The target is SsrA-binding protein from Actinomycetota, a partner of tmRNA in the rescue of stalled bacterial ribosomes. Its site combines a strand surface and neighboring loops, carrying hydrophobic and many acidic side chains, with a largely basic helical segment.

Target sequence: MSDTNDRTVATNRRARHAFDLLDTWEAGLVLRGSEVKSLRDAKVQIAEAFGREEDGELWMVGLHISPYSMSGEGMGHDPDRPKKLLLHRAEIRRIVERMNLEGLTLVPLRLYFQGGNAKVEVALARGRKLHDKRQAITQREADREARRAMSRHRRR

The starting design is a 67-residue minibinder of two helices joined by a loop: NSEELQKEYRRALKEFRRRFEEIEDLIEEAETKEELDEYEKRLKRLSKGHQEMFRYFMKRFKEAERQ

The two are predicted to dock like this:
Amino acid sequence: MSDTNDRTVATNRRARHAFDLLDTWEAGLVLRGSEVKSLRDAKVQIAEAFGREEDGELWMVGLHISPYSMSGEGMGHDPDRPKKLLLHRAEIRRIVERMNLEGLTLVPLRLYFQGGNAKVEVALARGRKLHDKRQAITQREADREARRAMSRHRRR
Amino acid sequence: NSEELQKEYRRALKEFRRRFEEIEDLIEEAETKEELDEYEKRLKRLSKGHQEMFRYFMKRFKEAERQ
């Protein structure tokens, strides 16, 4: 218990609600010093972030890290700049392949410190709302057809 | 300039969030599979647009660094 260096900074509770979560990976983040300072104060929003690919690398897009201890932007960093993910090249290729072939999205689940380094748990995800709605409509149509069949059966 | 580029990027991110939420609302209101098929297509187009927007801004950020 006492020997884990894991210190959670933010948890994306909406991700588990909004998505069906598939495979996950632990990734590093390439951050500036002012961004690390803001993270230590838990001044981060990860719920609206997505992973995107550019030139063979993966990035967290829409990951907001508040300015360090000052009002306004530009005090050490742009809060919304893309943050580079650190993953093995084979992992990147696999993630990108699945994003493209299966139409999946990459989302952050948890941002934490491990041994003084910022880490993010990322998952391949499928939208739950669309899936649930399609299932509900399918069920409604099945129920309607069953009621119509019973109405015909009761005909005199 | 870099400050203006960052503002454009931030605005683009906000616009994608707004569009995503609009499509999610349409999905919630859908009553037929045909509607859901259309909204799924819109989500895929939005995702591709977000990817293209990201590549565009990454190119612009790299160009600004060379100056």

All structures and binding effects described here are computed predictions, not measurements. Each mutant is compared with the parent sequence, meaning the best design so far, and is carried forward only if superior. Substitutions are always in the binder.

The first mutant, with tryptophan in place of Ile27, tyrosine in place of Glu28 and phenylalanine in place of Gln51, is far inferior by the score. No reliable binding pose is predicted. In the parent, Ile27 rests against target Lys129, Leu130 and Lys133, Glu28 makes a backbone hydrogen bond to target Lys133, and Gln51 hydrogen-bonds to the backbone of target Glu53. Aromatic rings may crowd these positions, but no single substitution can be blamed.

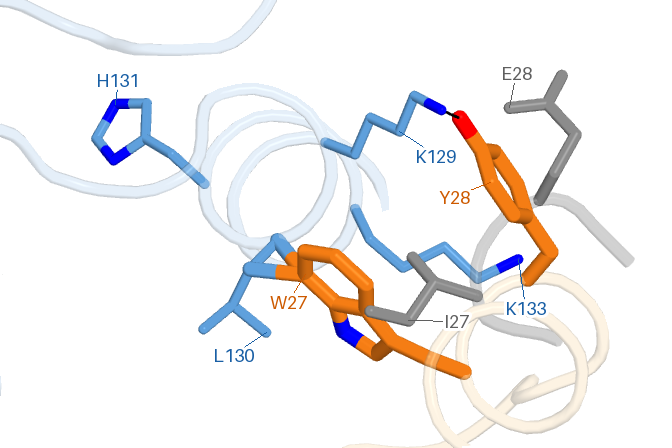
Tryptophan in place of Ile27 and tyrosine in place of Glu28 near target Lys129, Leu130 and Lys133, with old side chains gray, new ones orange and target residues blue. Throughout, dashed lines are the polar contacts of just the one model drawn; the text goes by what most predictions agree on, which may be fewer bonds.

Lysine in place of Arg55, in the second helix, leaves the score about level. The salt bridge to target Glu53 gives way to a glancing contact with target Glu54, which suggests that this bridge contributes little.

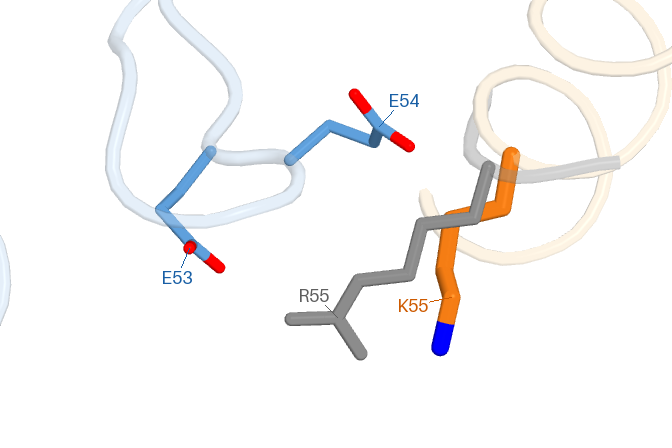
Lysine in place of Arg55, beside target Glu53 and Glu54.

With methionine in place of Glu40, the mutant is far inferior by the score and has no dependable pose. Glu40, in the second helix, lies against target Leu130 and forms a salt bridge with target Arg134. Methionine could supply the nonpolar contact but not the charge, so the carboxylate appears important.

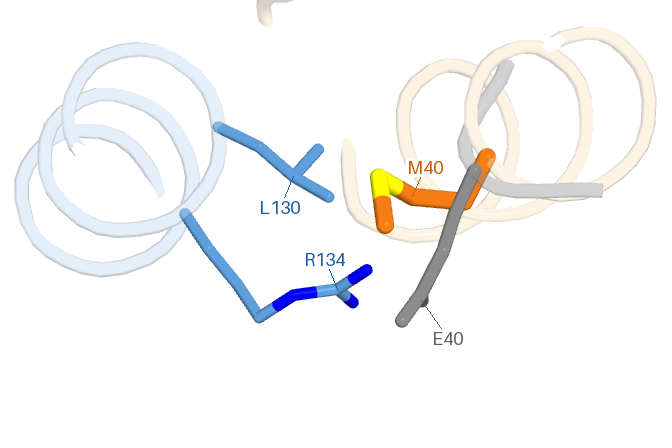
Methionine in place of Glu40, overlaid on the parent's pose near target Leu130 and Arg134.

Phenylalanine in place of Glu31, tyrosine in place of Glu40 and serine in place of Arg55 also give a far inferior mutant whose placement is uncertain. Loop residue Glu31 only grazes target Ile137 and Arg140 in the parent, whereas Glu40 and Arg55 both form salt bridges. Removing the charge at position 40 could again suffice, although its effect is not isolated here.

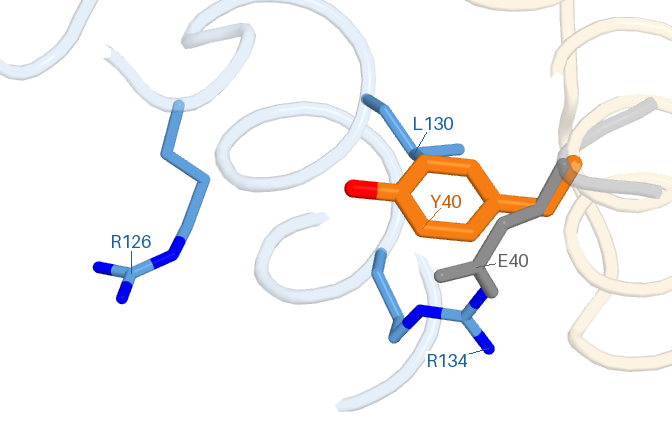
Tyrosine in place of Glu40, overlaid on the parent's pose near target Arg126, Leu130 and Arg134.

A mutant carrying lysine in place of Tyr9, tyrosine in place of His50 and asparagine in place of Gln51 scores as far inferior, with no credible pose. Tyr9 normally covers target Pro82, while His50 and Gln51 lie against target Arg52 and hydrogen-bond to it and to the target Glu53 backbone, respectively. The loss may reflect poorer packing on the proline, altered hydrogen-bond geometry, or both.

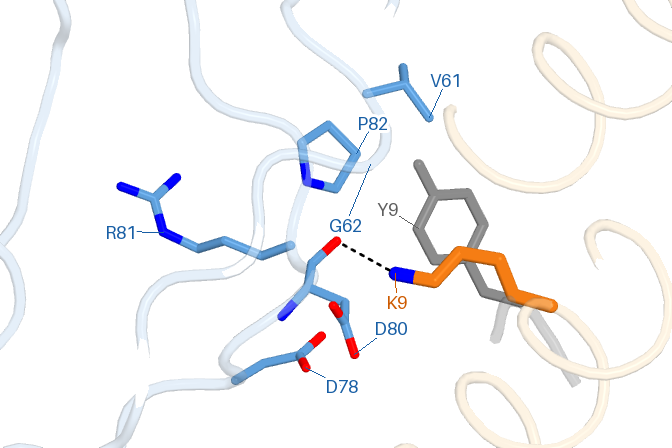
Lysine in place of Tyr9, near target Val61, Asp80 and Pro82.

Serine in place of Arg17, aspartate in place of Thr32 and phenylalanine in place of Leu36 together make no appreciable difference to the score. Phe36 meets the same target residues as the leucine (Leu130, Lys133, Arg134 and Ile137), and position 32 still only brushes target Ile137. Serine gives up the salt bridge to target Glu48. These changes seem tolerated, though opposing effects could cancel.

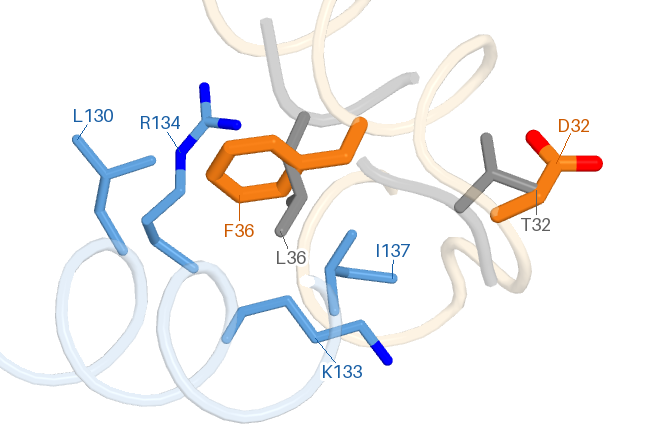
Phenylalanine in place of Leu36 and aspartate in place of Thr32, near target Leu130, Lys133, Arg134 and Ile137.

The combination of glutamine in place of Arg10, phenylalanine in place of Leu36 and tyrosine in place of Phe54 is far inferior by the score. The complex is no longer reliably modelled. Since Phe36 was tolerated earlier, suspicion falls on the other two. Arg10 lies against target Asp80, and Phe54 sits among target Arg52, Glu53, Glu54, Trp59, Val61 and Pro82, where an added hydroxyl may not fit.

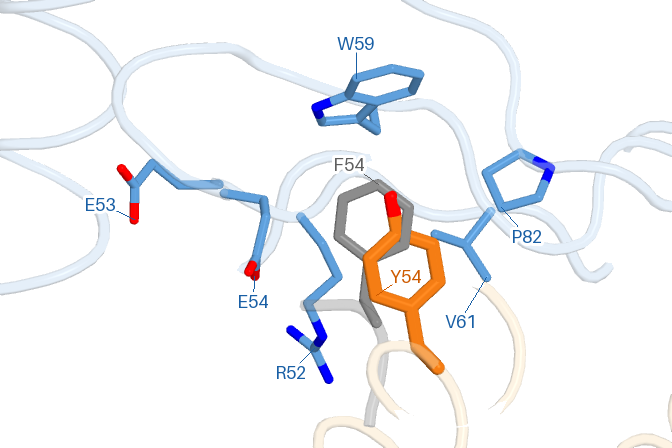
Tyrosine in place of Phe54, among target Arg52, Trp59, Val61 and Pro82.

Phenylalanine in place of Tyr9, valine in place of Glu28 and isoleucine in place of Glu31 yield a far inferior mutant that lacks a trustworthy pose. Phenylalanine retains a ring suited to target Pro82. The other substitutions remove acidic groups near the target's basic helix, and valine is a poor helix former, but neither explanation is tested separately.

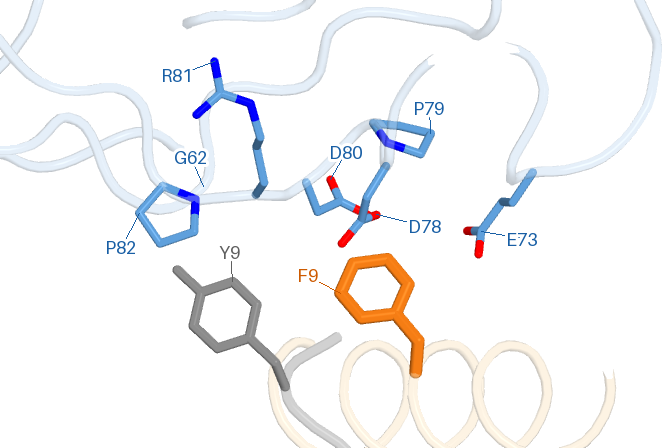
Phenylalanine in place of Tyr9, overlaid on the parent's pose near target Asp80, Arg81 and Pro82.

Methionine in place of Gln6 is superior by the score and becomes the parent sequence. This first-helix position keeps its contact with target Asp78 and now also reaches target Arg81. The flexible nonpolar side chain plausibly packs better against the aliphatic parts of these charged loop residues.

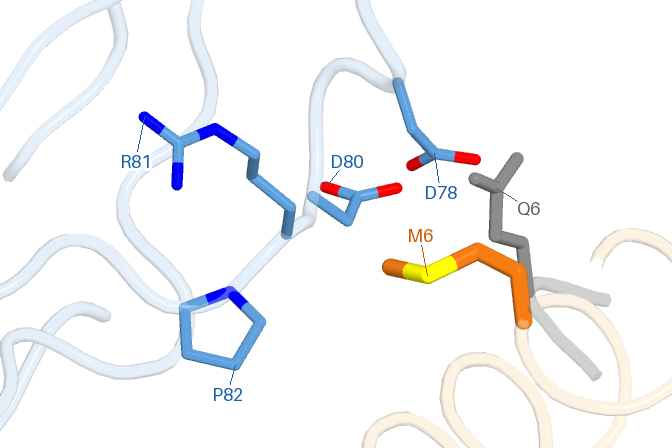
Methionine in place of Gln6, near target Asp78 and Arg81.

With lysine in place of Arg10, glutamate in place of Thr32 and glutamine in place of His50, the score marks the mutant as far inferior. Its pose is unresolved. In the current parent, Arg10 forms a salt bridge with target Asp78 and touches target Asp80, while His50 contacts target Phe50 and hydrogen-bonds to target Arg52. Thr32 is peripheral, so losing the guanidinium group or the imidazole ring seems the likelier cause.

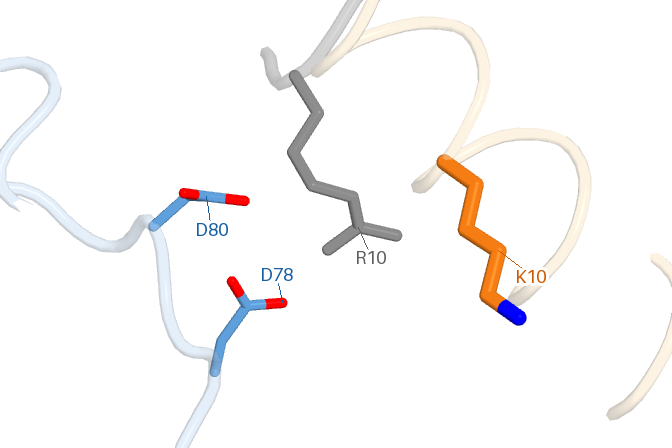
Lysine in place of Arg10, overlaid on the parent's pose near target Asp78 and Asp80.

Arginine in place of Lys62 is about equal to the parent by the score. Both side chains form a salt bridge from the second helix to target Glu54, so either positive group appears adequate.

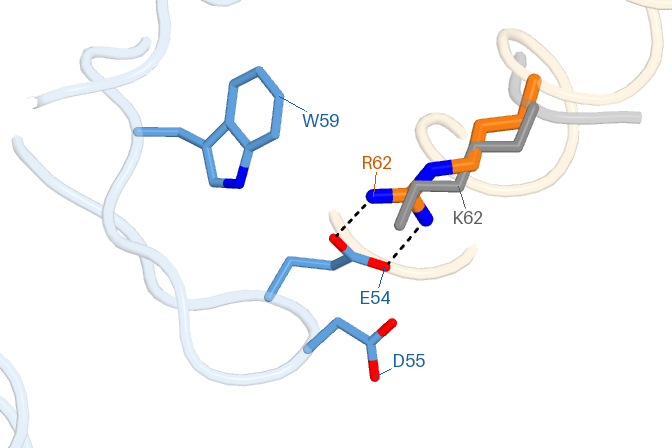
Arginine in place of Lys62, near target Glu54, Asp55 and Trp59.

Lysine in place of Arg17, tyrosine in place of Phe20 and asparagine in place of Ser47 produce a superior mutant, and all three are carried forward. Lys17 preserves the salt bridge to target Glu48, and Tyr20 makes no consistent target contact. Asn47 hydrogen-bonds to target Arg52, which the shorter serine scarcely reached. Elsewhere, binder Leu13 gains contact with target Phe50, and binder Glu31 pairs with target Arg140. The new hydrogen bond may help, but credit belongs to the set.

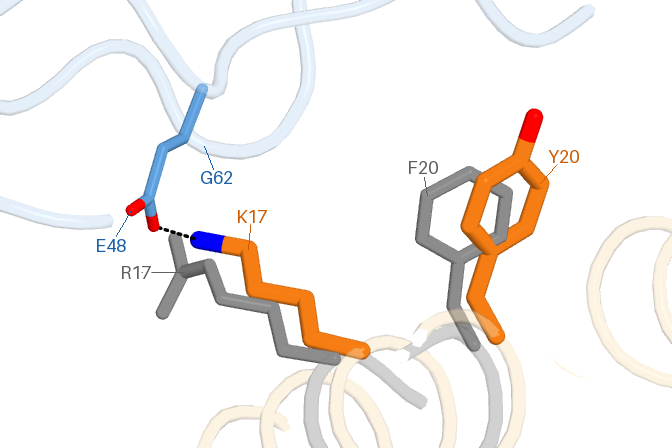
Lysine in place of Arg17 and tyrosine in place of Phe20, with target Glu48 and Gly62.

Methionine in place of Ser2, alanine in place of Lys7 and tyrosine in place of Met53 are together superior by the score, giving a new parent sequence. None of these positions steadily touches the target before or after, so their own contacts do not explain the gain. Binder Arg10 and Glu28 acquire salt bridges to target Asp80 and Lys129, respectively, and binder Phe57 meets target Pro82, perhaps through a small adjustment of the helices.

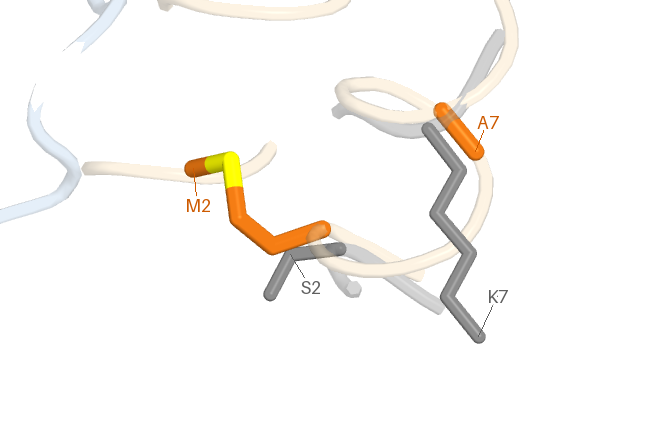
Methionine in place of Ser2 and alanine in place of Lys7, with no target residue close enough to be drawn.

The score is essentially unchanged by methionine in place of Glu29, tryptophan in place of Phe61 and leucine in place of Glu65. Position 29 stays clear of the target. Trp61 keeps the contacts with target Arg81 and Pro82 and adds target Trp59, while Leu65 forfeits a salt bridge to target Arg32. Extra packing may offset the lost charge pair.

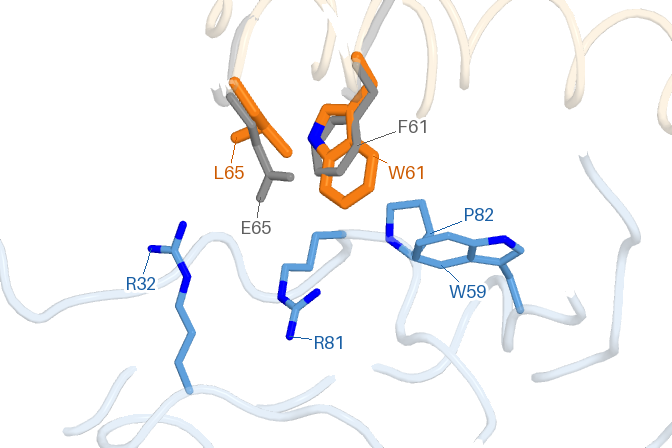
Tryptophan in place of Phe61 and leucine in place of Glu65, near target Arg32, Trp59, Arg81 and Pro82.

Asparagine in place of Arg10 is inferior by the score. Salt bridges to target Asp78 and Asp80 are reduced to a hydrogen bond with Asp78, and binder Glu28 and Phe61 lose their contacts with target Lys129 and Pro82, respectively. A short neutral side chain appears unable to hold this acidic loop as arginine does.

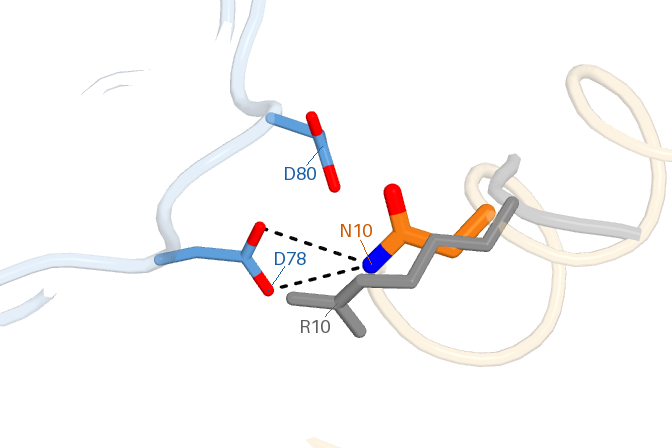
Asparagine in place of Arg10, beside target Asp78 and Asp80.

Phenylalanine in place of Tyr9, now on its own, scores about the same as the parent. The ring remains against target Pro82 and also touches target Val61. The hydroxyl thus seems dispensable, which points toward positions 28 and 31 as the source of the earlier loss involving Phe9.

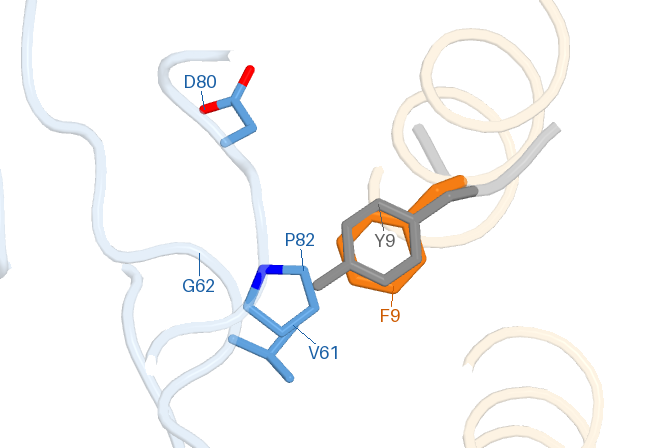
Phenylalanine in place of Tyr9, near target Val61 and Pro82.

Alanine in place of Lys17 gives a mutant that is inferior by the score. In this parent the lysine only skims target Glu48, and alanine makes no steady contact. Binder Tyr20 gains a hydrogen bond to target Arg52, but binder Leu13 and Phe16 leave target Phe50, and binder Glu28 packs less against target Lys129. Because serine was tolerated here in an earlier combination, the cost may reflect a shift of the first helix more than a strict need for charge.

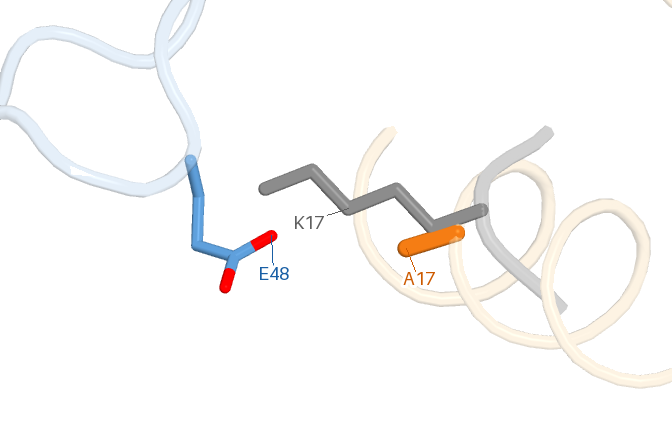
Alanine in place of Lys17, near target Glu48.

Aspartate in place of Glu24, lysine in place of Arg55 and glutamine in place of Phe61 make the mutant far inferior by the score. Asp24 adds a salt bridge to target Lys129, and Lys55 keeps the one to target Glu53, but Gln61 abandons target Arg81 and Pro82. Binder Arg10 also loses its bridge to target Asp80, and binder Leu13 and Phe16 separate from target Phe50. Given the earlier tolerance of Lys55 and Trp61, removal of the aromatic ring is a plausible but unproven cause.

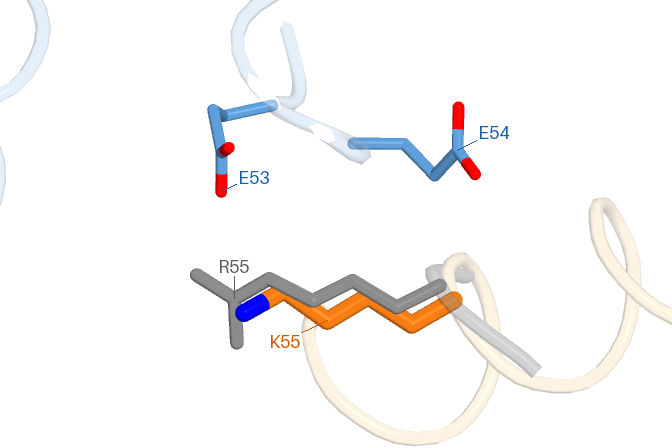
Lysine in place of Arg55, beside target Glu53 and Glu54.

The best design overall carries Met2, Met6, Ala7, Lys17, Tyr20, Asn47 and Tyr53. It is far superior to the starting design by the score, and its interface is predicted with confidence.

Final sequence: NMEELMAEYRRALKEFKRRYEEIEDLIEEAETKEELDEYEKRLKRLNKGHQEYFRYFMKRFKEAERQ

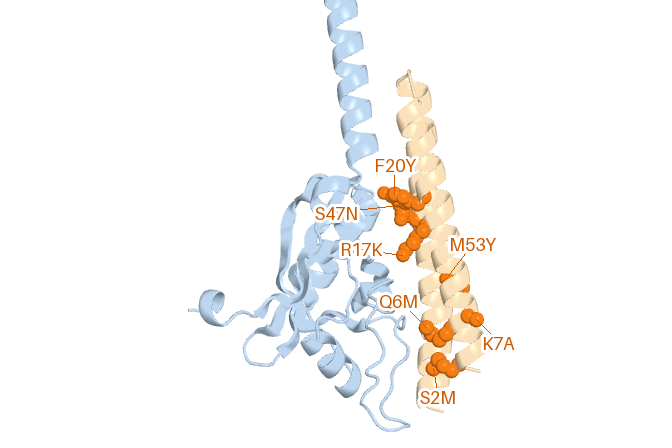
The final complex, with the target pale blue, the binder pale orange and side chains that differ from the start as orange spheres.

The predictions favor a binder that spans both parts of the site. Against the target's basic helix, they favor glutamate at binder position 40 for target Arg134, accompanied by acidic residues at 28 and 37 and hydrophobic ones at 27 and 36 around target Leu130. Against the strands and loops, they favor nonpolar packing on target Phe50, Trp59, Val61 and Pro82, centered on binder Phe54 and supported by Leu13, Phe16, Phe57, Met58 and aromatic rings at 9 and 61. Binder Arg10 suits target Asp78 and Asp80, with methionine at 6 alongside, while binder Asn47, His50 and Gln51 supply hydrogen bonds around target Arg52 and Glu53. Either lysine or arginine serves at binder position 55 or 62.

The clearest substitutions to avoid are methionine at 40, asparagine at 10 and alanine at 17, each unfavorable alone. Changes at 27, 28, 31, 50, 51 and 54, and loss of the ring at 9 or 61, also warrant caution, although the predictions disfavor them only in combination.